# Mutating a nanobody against a GYD domain-containing protein

The target is a GYD domain-containing protein: MATYVMLTNLTDEGRKTVKANPKRLKEVNKEVEAMGVKILAQYALLGPYDFINILEAPDNKTITKVALELGSRGTLQTMTMAAMPVDELSE

The starting nanobody, numbered sequentially like the target: QVQLQESGGGLVQTGGSLRLSCKASGRTFSRLNMAWSRQAPGKQREFVASISPTGDIAYYSGSVKGRFTVSRDNAKETVYLQMNDLKPEDSAVYYCAADKGLALTEDLEYYDYWGRGTQVTVSS

Predicted complex (target, then binder):
């Protein structure tokens, strides 16, 4: 299992959808988890990105499929980075 | 907008199979969450299956899981429902639906576009 940081921006269409039905954000989490990704932490942001997710996934292929699925609707865009706990660097 | 037309319904014996099709028209089919629902006489419309825009994720109601398979062909703008091991309680009008939401959902209240339905009748 590897750790990832995913930054997300809503498109214009995505902002309309969230404003109309904010409870649907839970459906995004359900879909991500259904694809084999665990959400470790999640925050709404101020600034150039709308959300940050700290994710755990088995490999790059799994996280790539999640990014493609989420982006396939034209409602959001993602930027994903591989990550690790800082303590692993001191071992 | 999006127009949906179901086909493939009919009469089938218990244990039989049917394949439903839903042809969509519109420019955005490949971005839509798609779903199947059904309504039996005197009952509320219920969720059957849904499928993401890529086809890579699907949700099923507990009553059909393992027997039904939802799929899509974006080049043909068509969604399918393969129904195997049919039971009399599967008899209903089956409806195709579409949703522009952020993620796949089982909640039918979020589906804005609906077809006219196709009748499936399963005899004993």
């Amino acid at each position: 299992m590897a750790t990832y940081v995913m930054l997300t921006n809503l498109t214009d269409e995505g902002r309309k959808t969230v404003k109309a039905n904010p409870k649907r954000l839970k459906e995004v989490n359900k879909e991500v988890e259904a694809m084999g990704v665990k959400i470790l932490a999640q925050y709404a942001l101020l600034g150039p990105y709308d959300f940050i997710n700290i994710l755990e996934a088995p490999d790059n292929k799994t996280i790539t499929k999640v990014a493609l699925e989420l982006g396939s609707r034209g409602t959001l865009q993602t930027m994903t980075m591989a990550a690790m706990p800082v303590d692993e660097l001191s071992e | 907008q999006v127009q949906l037309q179901e086909s493939g319904g009919g009469l089938v014996q218990t244990g039989g199979s049917l394949r439903l099709s839903c042809k969509a028209s519109g420019r955005t089919f490949s971005r839509l969450n798609m779903a199947w629902s059904r309504q039996a006489p005197g009952k509320q419309r219920e969720f059957v299956a849904s499928i993401s825009p890529t086809g890579d994720i699907a949700y099923y109601s507990g009553s059909v899981k393992g027997r039904f398979t939802v799929s899509r062909d974006n080049a043909k703008e068509t969604v399918y429902l393969q129904m195997n091991d049919l039971k009399p309680e599967d008899s209903a009008v089956y409806y195709c639906a579409a949703d522009k939401g952020l993620a796949l959902t089982e909640d039918l209240e979020y589906y804005d576009y609906w077809g006219r339905g196709t009748q499936v009748t399963v005899s004993s």

Every structure and outcome here is a computational prediction, judged at the binding interface, and none is measured.

## 1. N33Y, T54S and D99V

We begin with nanobody mutations N33Y, T54S and D99V, one in each binding loop (CDR), and predicted affinity falls sharply. In the starting design, N33 hydrogen-bonds to target R73, T54 hydrogen-bonds to target E69, and D99 forms a salt bridge with target R24. Valine cannot keep that bridge, but the variant has no reliable pose, and we cannot single out a cause.

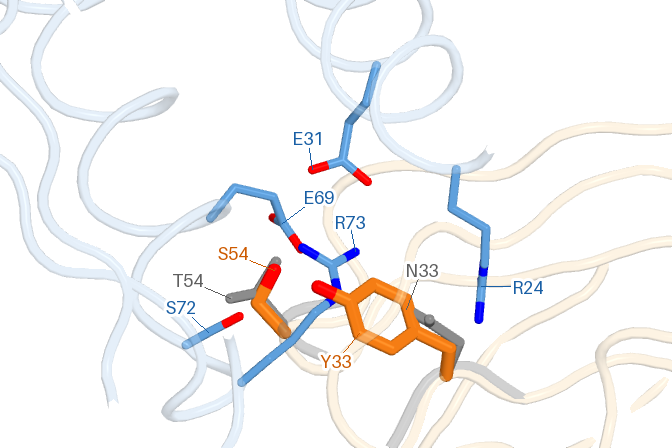
N33Y and T54S overlaid on the earlier pose near target E69 and R73, with old side chains gray, new ones orange and target residues blue. Throughout, dashed lines are the polar contacts of just the one model drawn; some don't hold up in repeat predictions, and the text doesn't count them.

## 2. P53G, I57L and L102K

Next come P53G, I57L and L102K, which are predicted to impair binding severely. Originally, P53 rests on target R73, I57 on a target helix, and L102 against target T17, V18, V28 and T75. Lysine would bring a charge into that largely nonpolar patch, a plausible problem, though the model cannot place this variant with confidence.

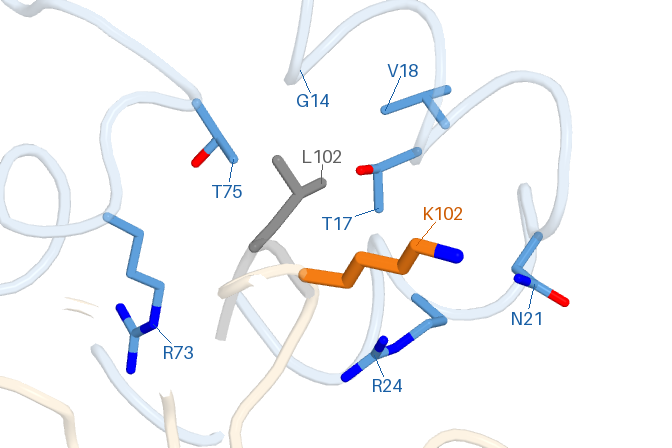
L102K superimposed on the earlier pose, among target T17, V18, R24 and T75.

## 3. L104V

L104V, alone in CDR3, is predicted to be deleterious. Both residues hydrogen-bond to target E31 through the backbone, and the nanobody's N33 even gains packing on target R73. The contacts don't explain the loss; perhaps leucine supports the loop's shape better.

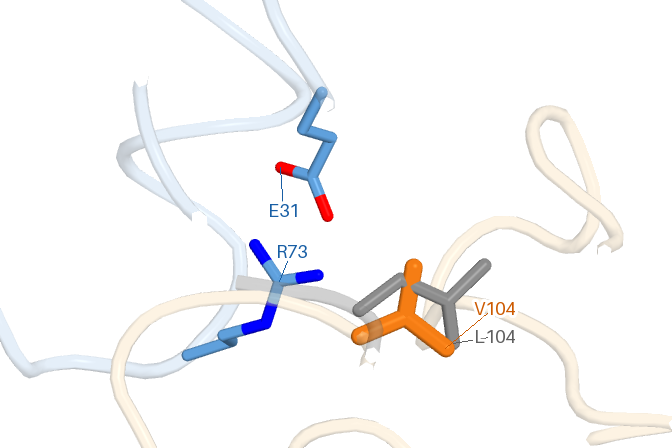
L104V with target E31 and R73.

## 4. N33R, A103T and L104I

With N33R, A103T and L104I, predicted affinity is much lower. N33 had bonded to target R73, so arginine here would bring like charges together. A103 had nestled against target E27, V28 and E31, where threonine may be too bulky. Without a dependable pose, both ideas remain conjecture.

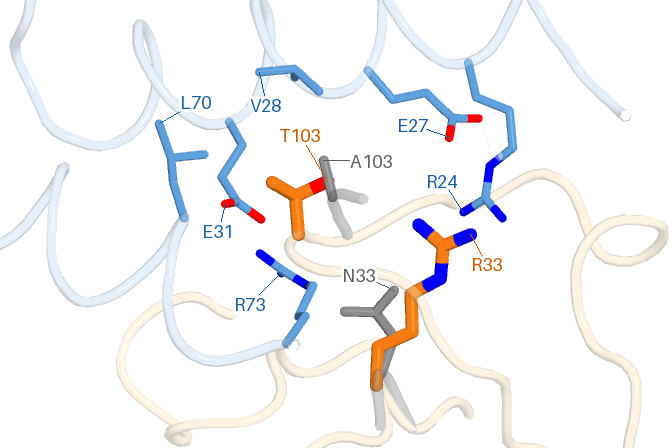
A103T and N33R laid onto the earlier pose, with target E27, V28, E31 and R73.

## 5. L104R

L104R by itself is predicted to be strongly deleterious. You might expect arginine to pair with target E31, which the leucine backbone already bonds to, yet no convincing complex emerges. As with valine, we can infer that this side chain matters in a way its target contacts don't reveal.

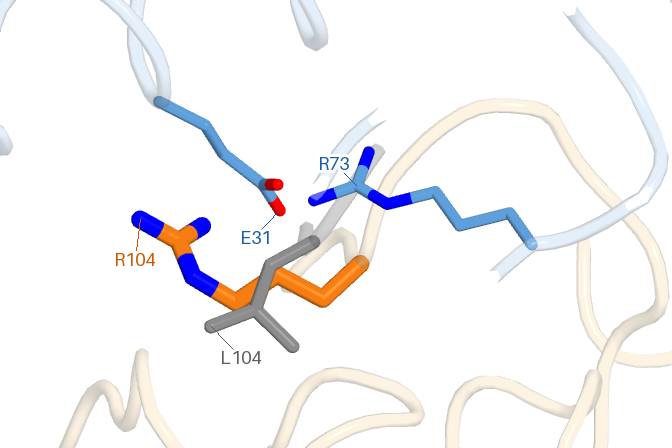
L104R beside target E31 and R73.

## 6. Y59S, G101D and Y110F

The variant carrying Y59S, G101D and Y110F is predicted to bind far more weakly. In the starting design, Y59 leans on target K30, Y110 lies against target N21 and R24, and G101 only grazes the target. Serine gives up a ring, and aspartate may restrict a flexible turn, but the new pose is too uncertain to tell us more.

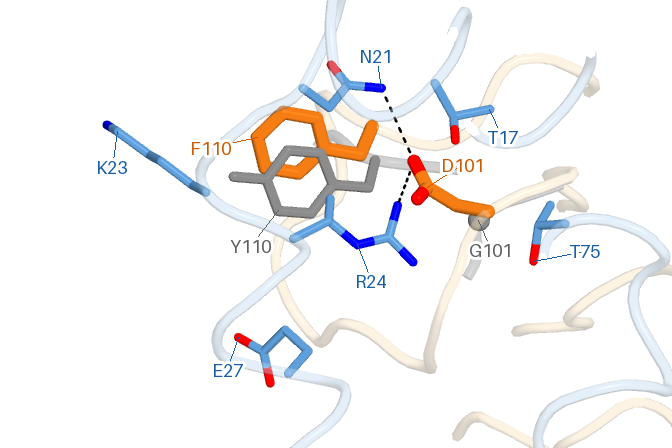
G101D and Y110F near target T17, N21, R24 and E27.

## 7. D56K, G101M and L104D

Now take D56K, G101M and L104D: predicted affinity drops steeply. D56 sits near the like charge of target E69, so lysine looks attractive. But methionine adds bulk where there was only glycine, and aspartate at 104 would put an acid near target E31. With no trustworthy pose, any benefit from lysine stays hidden.

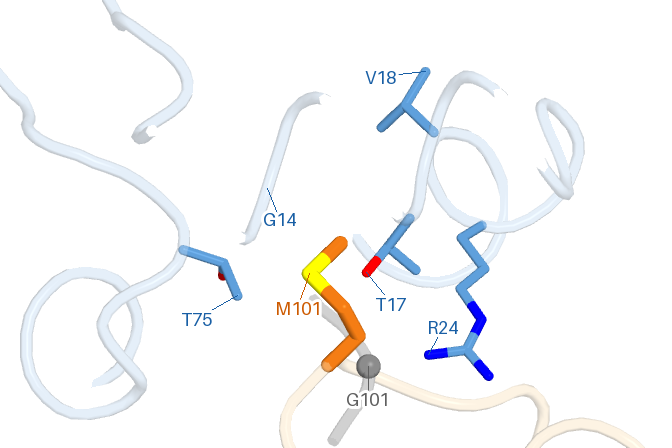
G101M with target T17, V18, R24 and T75.

## 8. P53W, T54Y and Y110N

P53W, T54Y and Y110N together are predicted to impair binding greatly. Large rings replace compact CDR2 residues that touched target R73 and E69, while CDR3 loses the ring that lay on target N21 and R24. Crowding or lost packing could be responsible; the placement is again unresolved.

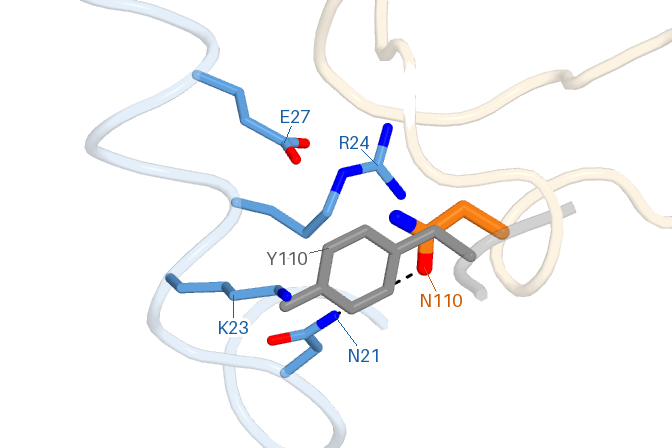
Y110N near target N21, K23, R24 and E27.

## 9. T54L

T54L, a single CDR2 mutation, is predicted to improve binding. Threonine touched target E69 and hydrogen-bonded to it. Leucine spreads across target L68, E69 and S72, and the backbones of nanobody residues 54 and 56 now bond to E69. The likely lesson is that a polar side chain is expendable when the backbone can satisfy its partner and the replacement covers more of the helix. This becomes the best design so far, and we carry L54 forward.

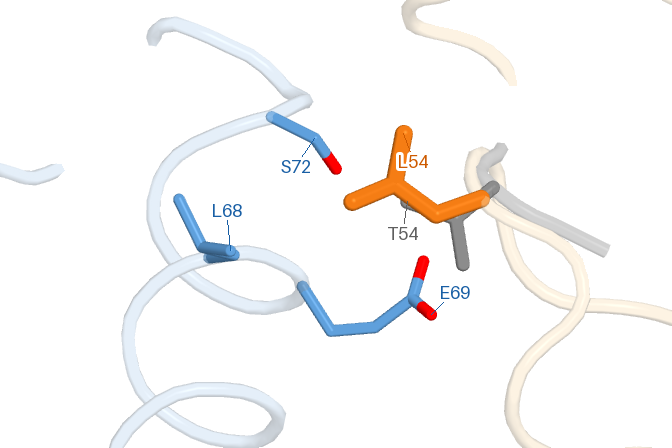
T54L against target L68, E69 and S72.

## 10. P53L, G55K and A103V

Adding P53L, G55K and A103V to that design is predicted to be highly deleterious. P53 had packed on target R73, G55 had brushed target E69, and A103 had fitted against target E27, V28 and E31. Each replacement is larger, so crowding is conceivable, but we have no credible pose in which to check.

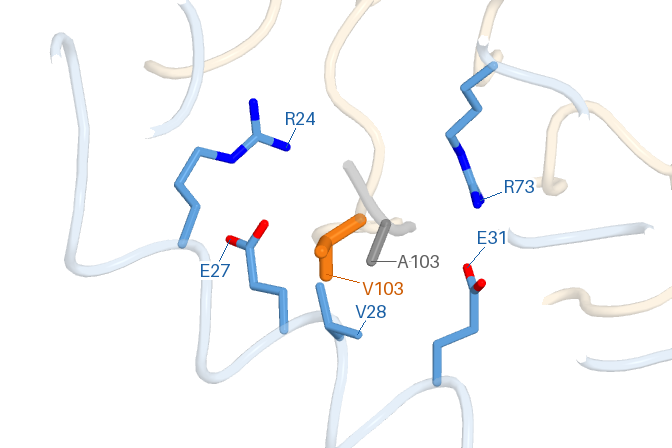
A103V overlaid on the earlier pose, with target E27, V28 and E31.

## 11. Y59W

With Y59W in CDR2, predicted affinity decreases. Tryptophan packs on target K30 just as tyrosine did. Elsewhere, the nanobody's T105 gains contact with target R24, while its I57 loses target M35. The larger ring finds no new partner and may disturb the fit nearby.

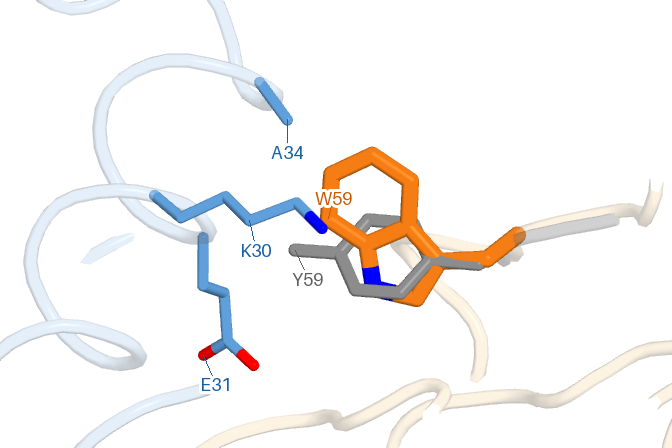
Y59W beside target K30, E31 and A34.

## 12. D99N

D99N in CDR3 is predicted to weaken binding. The salt bridge to target R24 becomes a hydrogen bond, and new packing of the nanobody's L102 on R24 does not compensate. Asparagine has nearly the shape of aspartate, so this is good evidence that the negative charge itself contributes.

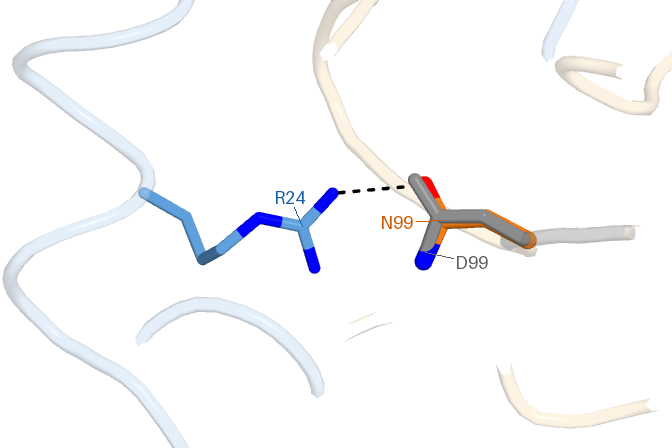
D99N with target R24.

## 13. R31Y, L54I and T105A

For R31Y, L54I and T105A, predicted affinity is lower than for the best design so far. Tyrosine keeps arginine's packing on target R73, and isoleucine keeps leucine's partners. Alanine, however, loses threonine's hydrogen bond and packing with target E27, although the nanobody's Y110 now touches that residue. The missing bond is the most visible suspect, but it is not tested alone.

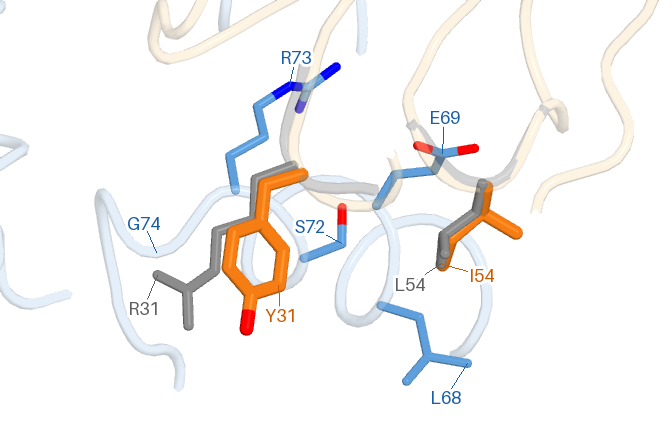
L54I and R31Y with target L68, E69, S72 and R73.

## 14. A58T, K100N and L102F

The combination of A58T, K100N and L102F is predicted to bind much more weakly. Position 58 has no lasting target contact with either residue, and position 100 only skims the surface. Leucine at 102 touched target V28 and T75; phenylalanine also reaches target T17, V18, R24 and L25. So broader contact does not guarantee a better fit. The ring may crowd this site, or the other mutations may carry the cost.

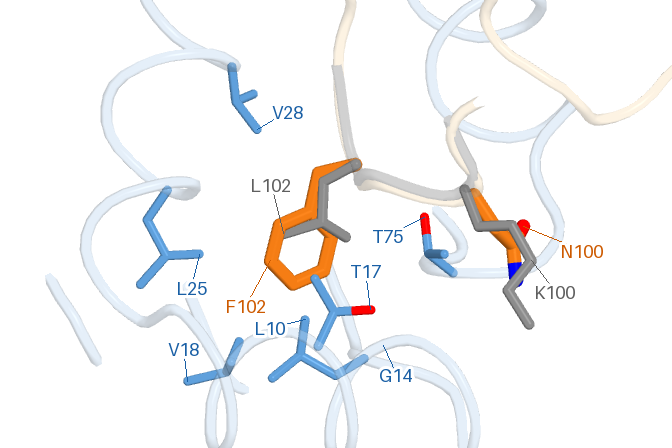
L102F and K100N near target T17, V18, L25, V28 and T75.

## 15. G55A, D56L and T105S

With G55A, D56L and T105S, predicted affinity increases. Aspartate at 56 held a negative charge close to target E69. Leucine removes it, keeps the backbone hydrogen bond, and packs on target M35, K65 and E69. Alanine at 55, like glycine, hardly meets the target. Serine at 105 retains the hydrogen bond to target E27, while the nanobody's Y110 takes up packing there.

Trading repulsion for packing is an appealing explanation, though no mutation is isolated. All three go forward in the new best design so far.

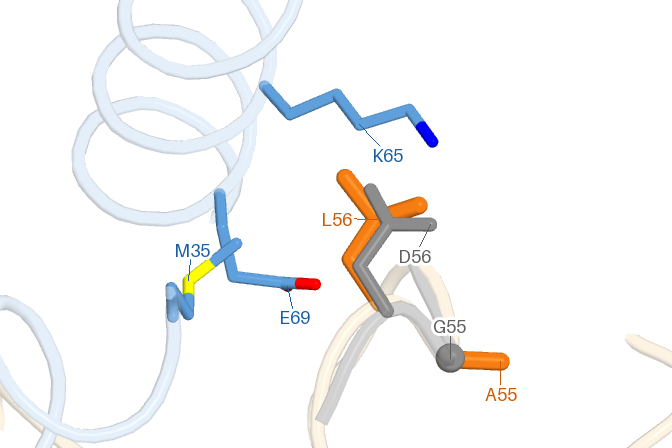
D56L and G55A with target M35, K65 and E69.

## 16. L56S, K100D and L102F

Against this new reference, L56S, K100D and L102F are predicted to be deleterious. Serine adds a hydrogen bond to target E69 but loses leucine's contact with target K65. Aspartate at 100 replaces a barely engaged lysine and sits near the like charge of target E13. Phenylalanine again reaches farther than leucine, as far as target L10 and L76. Lost packing, repulsion and crowding could each contribute.

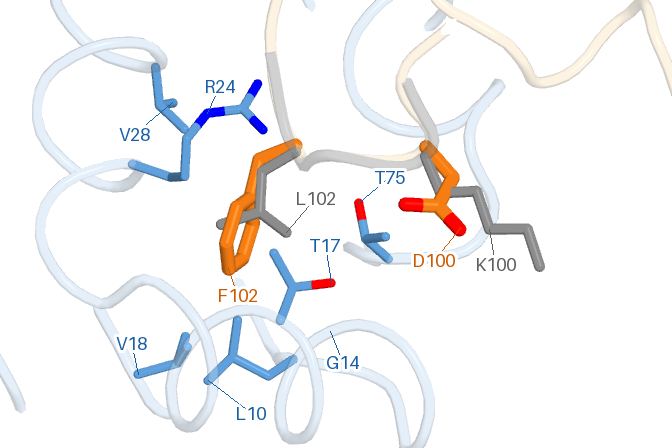
L102F and K100D near target L10, T17, V18, V28 and T75.

## 17. L54V

L54V on its own is predicted to impair binding. Valine keeps the backbone bond to target E69 and the packing on target L68 and E69, but it no longer reaches target S72. Being hydrophobic is apparently not enough here; length and shape seem to matter too.

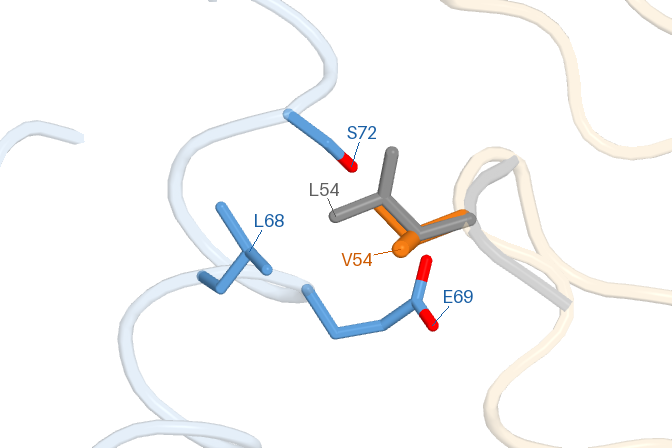
L54V facing target L68, E69 and S72.

## 18. L54Y, G101E and Y110F

Introduce L54Y, G101E and Y110F, and predicted affinity decreases. Tyrosine at 54 touches target L68 and S72 but gives up leucine's packing on target E69. Glutamate, where glycine made little contact, packs on target T17 and R24 and forms a salt bridge with R24. Phenylalanine keeps the partners of Y110. Even with extra packing elsewhere, the gains fall short, perhaps through a poorer fit at 54 or lost flexibility at 101.

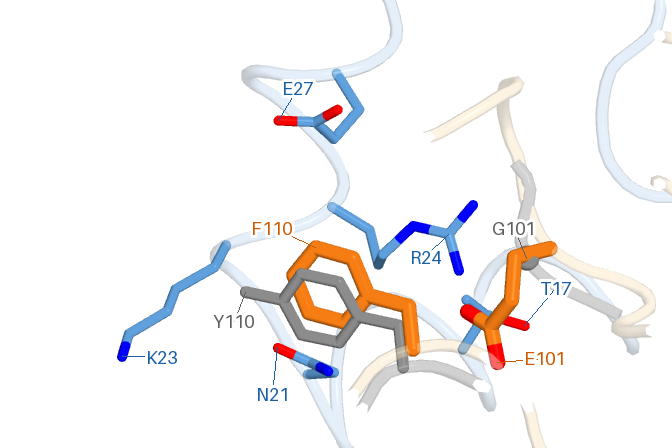
Y110F and G101E with target T17, N21, R24 and E27.

## 19. L54T, I57V and L104V

The variant with L54T, I57V and L104V is predicted to bind more weakly. Threonine regains its hydrogen bond to target E69 but loses target L68 and S72. Valine at 57 still covers target E31, A34 and M35, and valine at 104 keeps the backbone bond to E31. The result agrees with the earlier single mutations, which favored leucine at both 54 and 104.

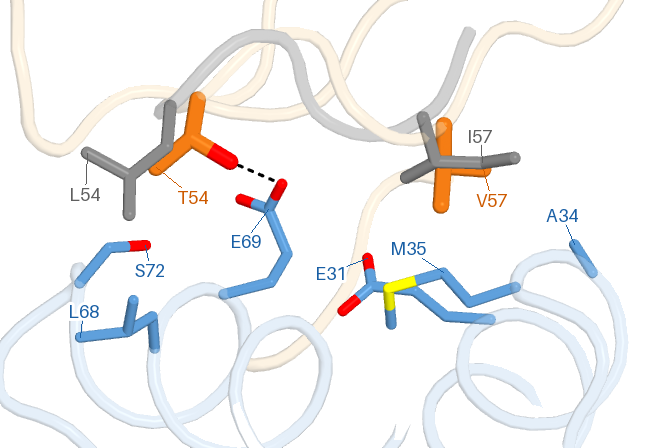
I57V and L54T with target E31, A34, M35, L68, E69 and S72.

## What this target wants from a binder

The best design overall is variant 15, carrying T54L, G55A, D56L and T105S. It has a confidently modelled interface and is predicted to bind far more tightly than the start.

Its sequence is: QVQLQESGGGLVQTGGSLRLSCKASGRTFSRLNMAWSRQAPGKQREFVASISPLALIAYYSGSVKGRFTVSRDNAKETVYLQMNDLKPEDSAVYYCAADKGLALSEDLEYYDYWGRGTQVTVSS

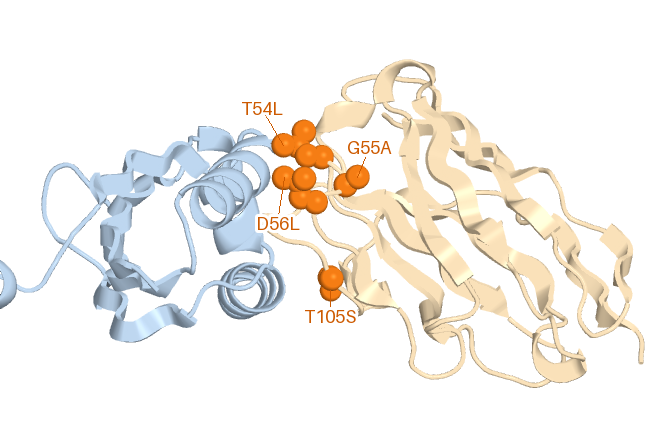
The final complex, with the target pale blue, the nanobody pale orange and side chains that differ from the start as orange spheres.

So what do the predictions favor? In CDR2, they favor nonpolar side chains against the target's helices, with backbone hydrogen bonds to target E69. Leucine at 54 has the firmest support, covering target L68, E69 and S72. Leucine at 56, against target M35 and K65, is favored as part of a group. I57 covers target E31, A34 and M35, and at 59 tyrosine suits target K30 better than tryptophan does.

In CDR3, they favor a negative charge at 99 for target R24, and leucine at 104. The best design also keeps leucine at 102 against target V18, V28 and T75, a small alanine at 103, a hydroxyl at 105 for target E27, and Y110 against target N21, R24 and E27. These preferences are less certain, because they are only tested in combinations. Nanobody R31, N33 and P53 still meet target R73, while the untested S52 and E106 bond to target E69 and K30, respectively.

The predictions argue against shortening L54, neutralizing D99, or putting valine or arginine at 104. More tentatively, they discourage acids near target E69 and E13, and added bulk at nanobody positions 53 and 101 to 103.